An acyl carrier protein from Pseudomonadota poses a mixed chemical problem for a binder. At the site considered here, helices expose hydrocarbon side chains next to loops bearing both acidic and basic groups. A partner has to cover the nonpolar surface while compensating any polar group that it cuts off from water.

The target sequence was: MTIDIDELKNLILDAAEKEEPDGGISPDEVLFGEESRLDLDSIDALQISMAIQQRYGIRLSDSKETRRAMASLQSLAAFLSQ

The starting binder, a nanobody, was: QVQLVESGGGLVQAGASLRLSCAASGSDFDGDLVLMGWYRQAPGKQRELVAAILDGLGIINYADSVKGRFTISRDRAKNMVYLQMNSLKPEDTAVYYCNFLWIAGAGIEESWGQGTQVTVSS

Computed backbone of the complex, before any changes:
């Protein structure tokens, strides 16, 4: 399965009820934490995980691979494409 | 069915510390993403989020009023969640509730504890 990064971006923003920041979101930009512009919190992360499961049929689990995948749009899209 | 039991509340003076514990039973949540949170409700007020951790991803958030004073943590082996409360203030007086949210099938499931009272005197 090939994941459209633009679709994934919009799914994330919609699930977190956030607007896209000026200039867009770079594919390698961090999504979570103090260095992220998106101000995504732990509740947002659970909602994003549910949205991913609903849209792509992929359950995110408690694993180091999942944590690395959630770092950016690029890493998440690559993980979901497997 | 998942059950949550809080403990560790009590009466303390302002400036003191308490550690709240939440014991979970009925599931070990192996492999699941679980949002684990502490909420509080003071008399005459709405229940408010205090701290949350998305176990599995390690994403943690705090209410502004407790940031720097409270710490949420997880002991996976004991199936426990903790809230370390330092520099307590009278305004922290409330019933504290443990709450778990997780994805089960096509929906999000939820469990609440019955609460533990924290009272901070001046």
């Amino acid at each position: 399965m090939t994941i459209d990064i633009d679709e994934l971006k919009n799914l994330i923003l919609d699930a977190a009820e956030k607007e896209e920041p000026d200039g867009g979101i770079s594919p390698d930009e961090v999504l979570f934490g103090e260095e992220s512009r998106l101000d995504l919190d732990s509740i947002d992360a659970l909602q994003i995980s549910m949205a991913i499961q609903q849209r792509y049929g992929i359950r995110l689990s408690d694993s180091k691979e999942t944590r690395r995948a959630m770092a950016s749009l690029q890493s998440l899209a690559a993980f979901l494409s497997q | 069915q998942v059950q949550l039991v809080e403990s560790g509340g009590g009466l303390v003076q302002a400036g003191a510390s308490l550690r709240l514990s939440c014991a979970a039973s009925g599931s070990d949540f192996d492999g699941d993403l679980v949002l684990m949170g502490w909420y509080r409700q003071a008399p005459g007020k709405q229940r408010e989020l205090v701290a949350a951790i998305l176990d599995g991803l390690g994403i943690i958030n705090y209410a502004d009023s407790v940031k720097g004073r409270f710490t949420i943590s997880r002991d996976r082996a004991k199936n426990m969640v903790y809230l370390q409360m330092n520099s307590l203030k009278p305004e922290d007086t409330a019933v504290y509730y443990c709450n778990f949210l997780w994805i089960a099938g096509a929906g999000i499931e939820e469990s609440w504890g019955q609460g533990t009272q924290v009272t901070v005197s001046s």

All structures and binding outcomes here were computed, not measured. Residues are numbered sequentially along each chain, without an antibody numbering scheme. Every change was made in the binder, and each variant was compared with the baseline, the best design up to that point.

N61L replaced a CDR2 asparagine that lay against target D41 and hydrogen-bonded to the side chain and backbone of target S42. Scoring suggested poorer binding. Leucine touched target D41 and I43 but could form neither bond, and nonpolar contact was apparently inadequate compensation.

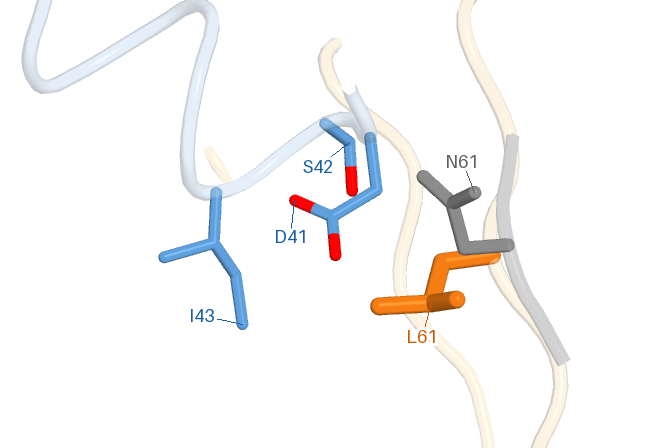
N61L beside target D41, S42 and I43, with the old side chain gray, the new one orange and target residues blue. These views use one predicted model apiece and draw its polar contacts as dashes; the text follows the consensus of the predictions, so the two can differ.

D32W and L33Y were made together in CDR1, where the aspartate formed a salt bridge with target R59 and the leucine rested on target L60, S61 and D62. Given this pair, the model expected greatly diminished binding. Tyrosine hydrogen-bonded to the target backbone, but tryptophan only grazed the surface, and binder G31 lost its bond to target D62. Either bulky ring could have disturbed the loop.

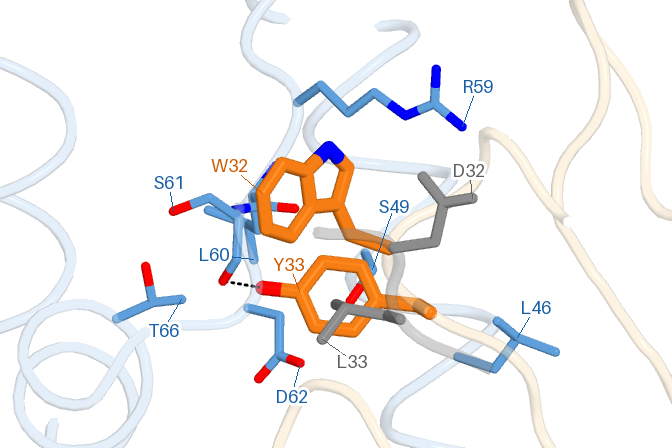
D32W and L33Y near target R59, L60, S61 and D62.

D32K reversed the charge facing target R59, while I103F enlarged a CDR3 residue lying on target L46, S49 and M50. With both in place, predicted binding was much worse. The salt bridge vanished, and phenylalanine touched target M50 and Q53 while leaving L46 and S49. Charge mismatch and poorer packing were both plausible causes.

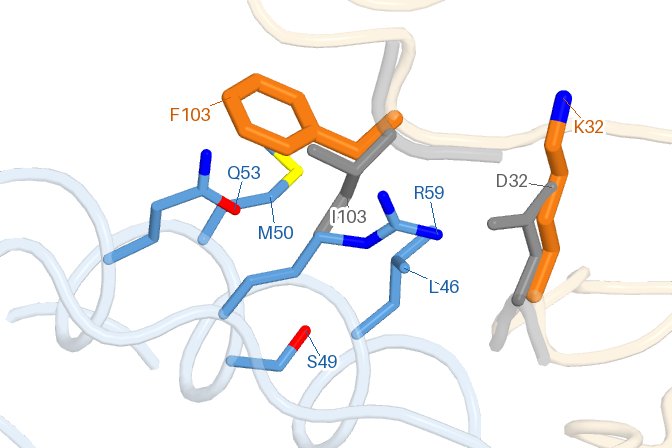
D32K and I103F with target L46, M50, Q53 and R59.

G31R added a side chain where the CDR1 backbone bonded to target R59 and D62. The change seemed neutral in the prediction. Only the bond to D62 survived, suggesting that the other was dispensable.

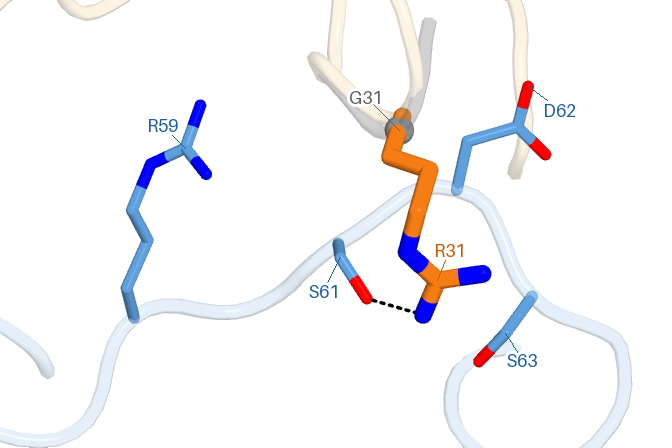
G31R near target R59 and D62.

L101R introduced a charge into CDR3, at a leucine that packed against target L46. Scoring pointed to better binding, and this variant became the baseline. Arginine merely brushed target I43 and L46, so the contacts did not explain the gain.

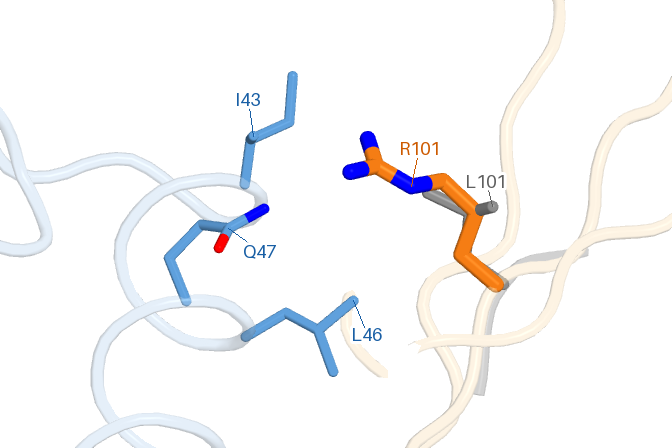
L101R near target I43, L46 and Q47.

L57K altered a CDR2 leucine that had originally nestled against target T66, R67 and M70. The model expected sharply diminished binding. Lysine kept only a glancing contact with R67, probably because a cation was ill suited to covering methionine beside another positive charge.

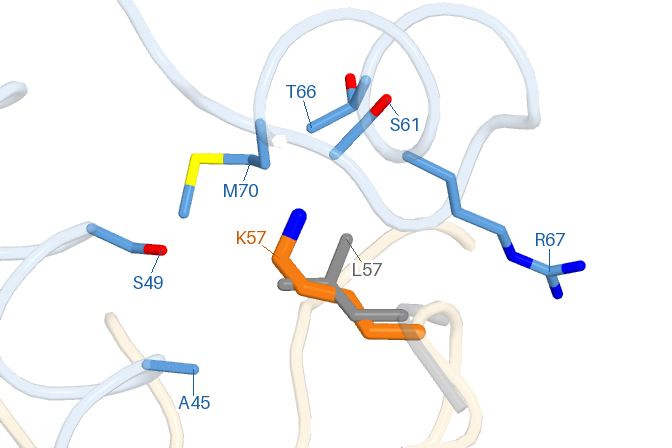
L57K with target T66, R67 and M70.

N61V put a small, branched side chain in place of the amide bonded to target S42. The modelled binder plausibly bound worse. Valine touched target D41 and I43, as leucine had, and a new backbone bond from binder A52 to target S42 evidently did not make up for the amide.

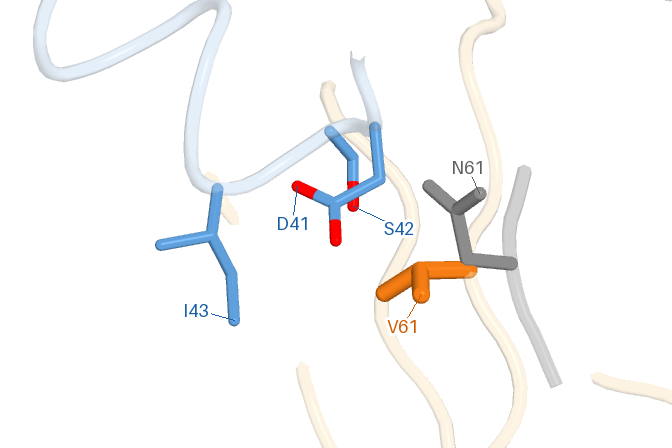
N61V beside target D41, S42 and I43.

L33R replaced the CDR1 leucine lying on target L60 and S61. In the prediction, it hurt binding badly. Arginine hydrogen-bonded to target Q53 but sat near the like charge of target R59, and binder G31 lost both backbone bonds. Repulsion and lost packing probably combined to unseat the loop.

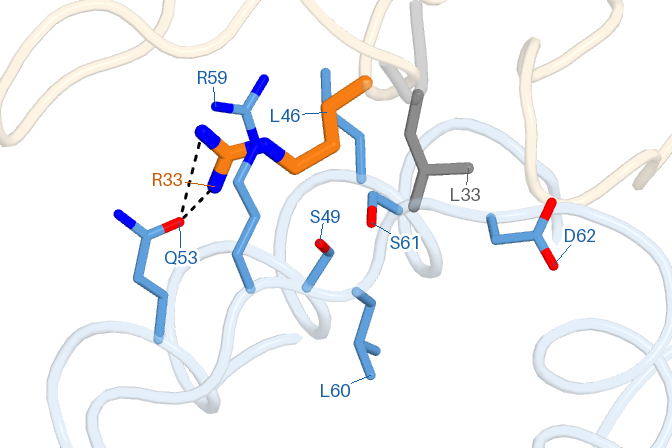
L33R among target Q53, R59, L60 and S61.

N61H exchanged the asparagine bonded to target S42 for another polar residue. Scoring indicated poorer binding. Histidine touched target D41 but made neither bond to S42, implying that polarity was insufficient without the amide's geometry.

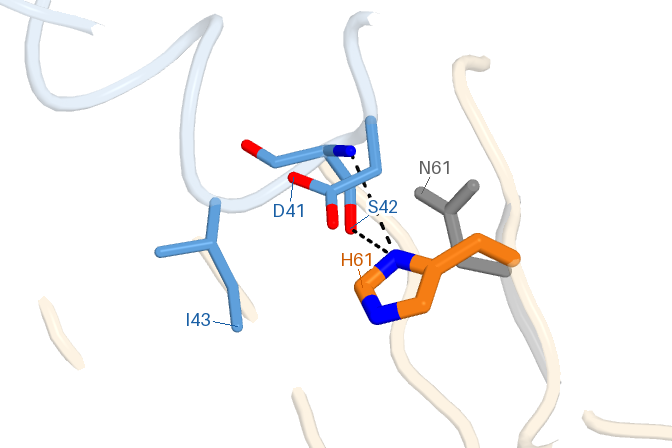
N61H beside target D41, S42 and I43.

M36H changed a CDR1 residue with no steady target contact. The model expected improved binding, and the change was carried forward. Histidine made no steady contact either, but binder I103 and I108 gained contacts with target Q53 and Q47, respectively, and binder D55 no longer crowded the like-charged target D62. Any benefit was presumably indirect.

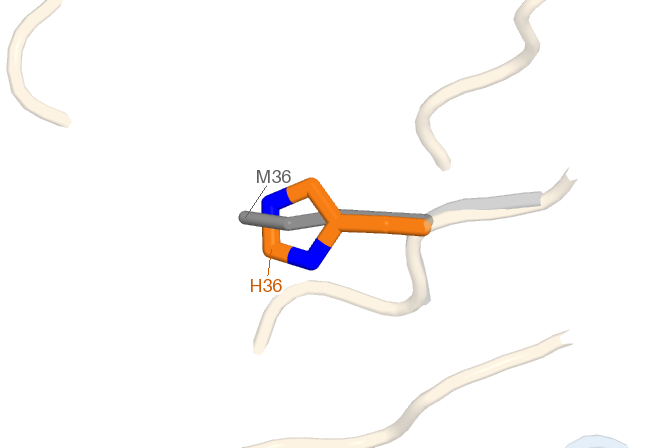
M36H, with no target residue close enough to be drawn.

D32T removed the charge from the salt bridge with target R59. With threonine in place, predicted binding was about the same, and the baseline stood. The new residue hydrogen-bonded to R59, so a small neutral partner appeared sufficient.

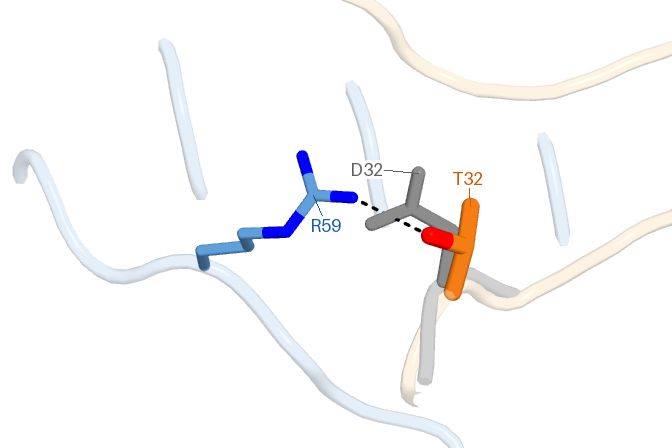
D32T with target R59.

I59V shortened a CDR2 side chain that touched target F32 and S42. This looked neutral in the model and was not kept. Valine preserved both contacts and added target D41, suggesting that the extra carbon of isoleucine contributed little.

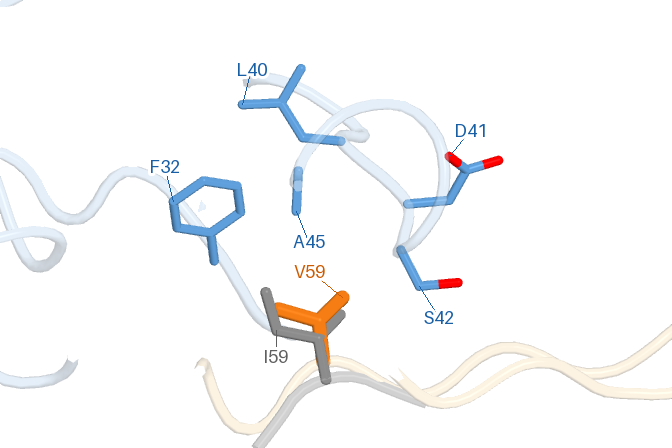
I59V near target F32, D41 and S42.

H36A trimmed a residue without steady target contact, and A106L enlarged a CDR3 residue whose backbone bonded to target Q54. Scoring suggested essentially unchanged binding, leaving the baseline in place. The bond to Q54 persisted, as suited an interaction needing no particular side chain. Opposing effects of the two changes could not be excluded.

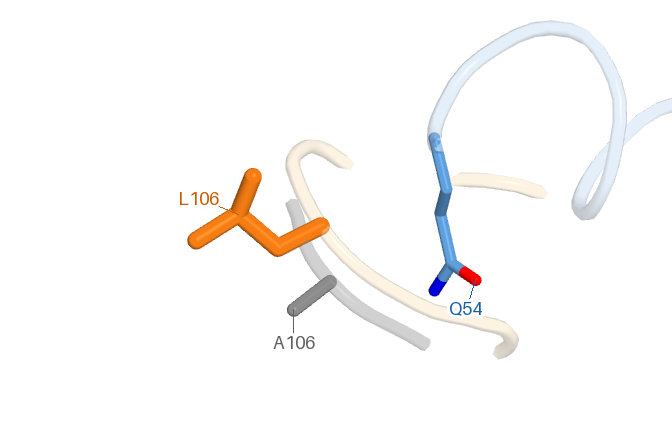
A106L beside target Q54.

L57P placed a rigid ring where leucine touched target T66 and M70. The model expected diminished binding. Proline retained both contacts and gained a backbone bond to target R67, but CDR3 lost contact with target Q47 and Q53. Constraining CDR2 may have shifted the fit elsewhere.

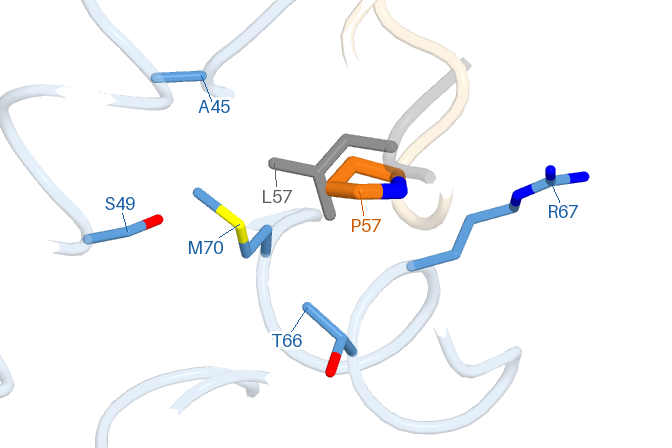
L57P with target T66, R67 and M70.

I59Y set an aromatic ring in place of the isoleucine against target F32 and S42. The resulting binder was predicted to bind worse. Tyrosine additionally reached target A45 and R67, yet contacts with target R59 and Q53 disappeared elsewhere. Its bulk may have been accommodated at the expense of the other loops.

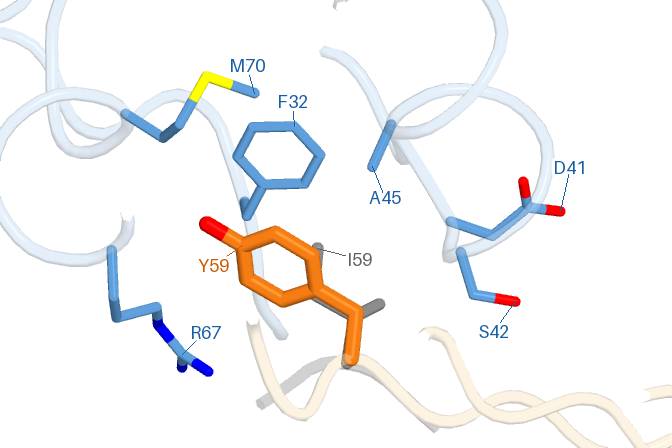
I59Y among target F32, S42, A45 and R67.

L33N and L35I altered two CDR1 leucines, the first lying on target L60, S61 and D62 and the second on target S42, I43 and L46. Together they seemed very damaging to modelled binding. Isoleucine kept the same partners, whereas asparagine traded its loop packing for contact with target L46 and hydrogen bonds to target S49 and the L60 backbone. That trade was the likelier cause, though the pair could not establish it.

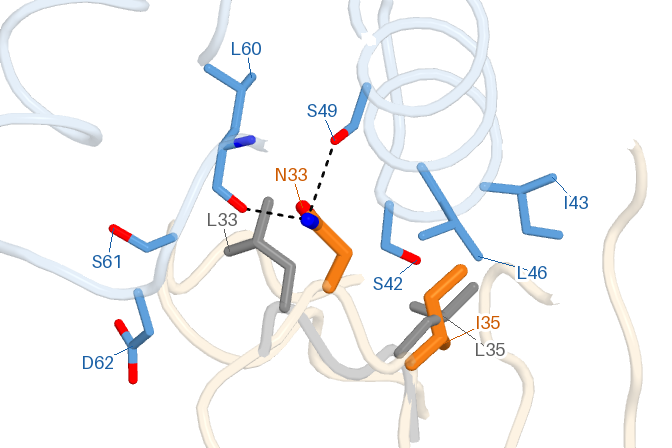
L33N and L35I with target I43, L46, S49 and L60.

L35I was then made alone, at the leucine covering target S42, I43 and L46. Scoring suggested little difference in binding, and leucine was retained. The isomer covered the same residues, which implicated L33N in the preceding loss.

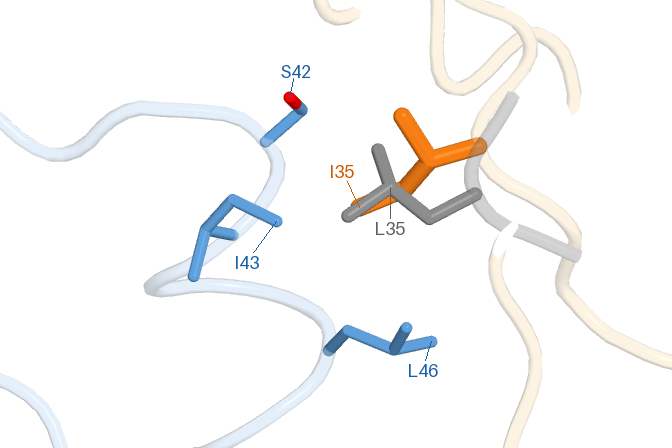
L35I against target S42, I43 and L46.

F29L changed a CDR1 residue with no steady target contact, while I59K replaced the isoleucine on target F32 and S42. Given both, the model expected improved binding, and the pair entered the baseline. Binder L29 still made no steady contact. In a shifted pose, binder K59 formed a salt bridge with target D39 and backbone bonds with target L40 and S42, while binder L54 and L57 also bonded to S42 through their backbones. This network offered a likely explanation, although F29L may have contributed.

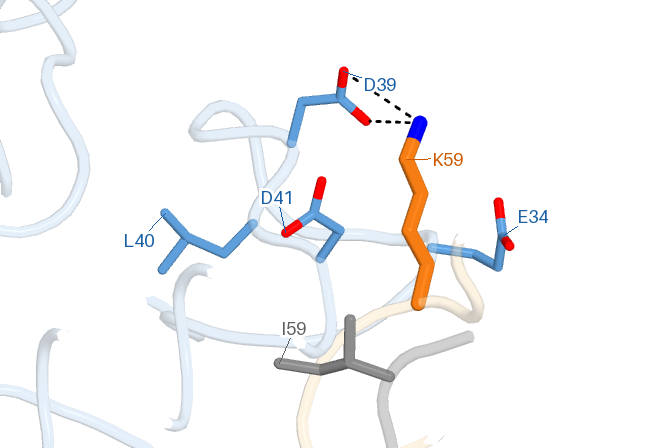
I59K near target D39, L40 and D41, with the old binder laid onto the new pose.

K59F replaced the lysine that paired with target D39 and bonded to the L40 and S42 backbone. Predicted binding became much worse, so lysine stayed. Phenylalanine settled on target F32, S42 and A45, losing the salt bridge and those backbone bonds. The result supported a role for lysine and, like tyrosine earlier, argued against a ring here.

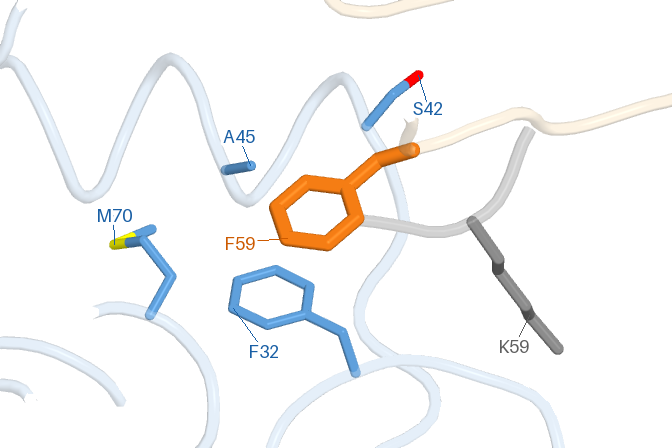
K59F near target F32, S42 and A45, with the old binder laid onto the new pose.

The best design carried F29L, M36H, I59K and L101R. It had a confidently modelled interface and was predicted to bind far better than the starting nanobody.

Its sequence was: QVQLVESGGGLVQAGASLRLSCAASGSDLDGDLVLHGWYRQAPGKQRELVAAILDGLGKINYADSVKGRFTISRDRAKNMVYLQMNSLKPEDTAVYYCNFRWIAGAGIEESWGQGTQVTVSS

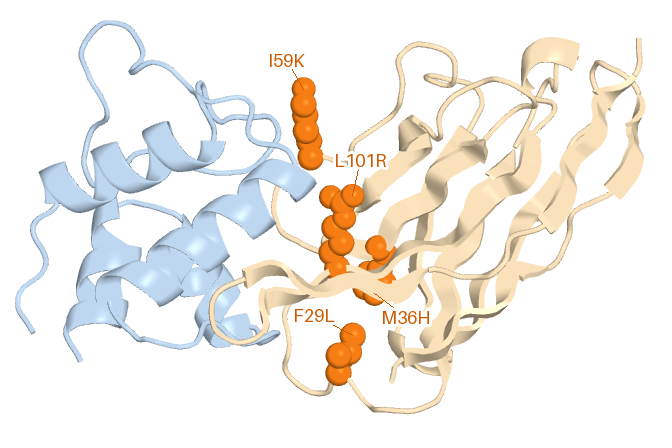
The final complex, with the target pale blue, the binder pale orange and side chains that differ from the start as orange spheres.

Overall, the predictions favored aliphatic cover for the target's nonpolar surface and well-placed polar groups at its edges. Binder L33 belonged on the target loop from L60 to D62, and binder L57 beside target M70. Leucine or isoleucine served at binder position 35, which covered the helix around target L46 along with binder I103 and I108. The target stretch from D39 to S42 was best met by lysine at binder position 59, asparagine at 61 and the CDR2 backbone, while target R59 accepted aspartate or threonine at binder position 32. The model also preferred R101 and H36 to the binder's original residues, for reasons that direct contacts left unclear.

The changes to avoid, on these predictions, were positive charges at binder positions 33 and 57, proline at 57, aromatic rings at 59, and loss of the amide at 61. Across the site, touching more target residues was no substitute for matching their chemistry.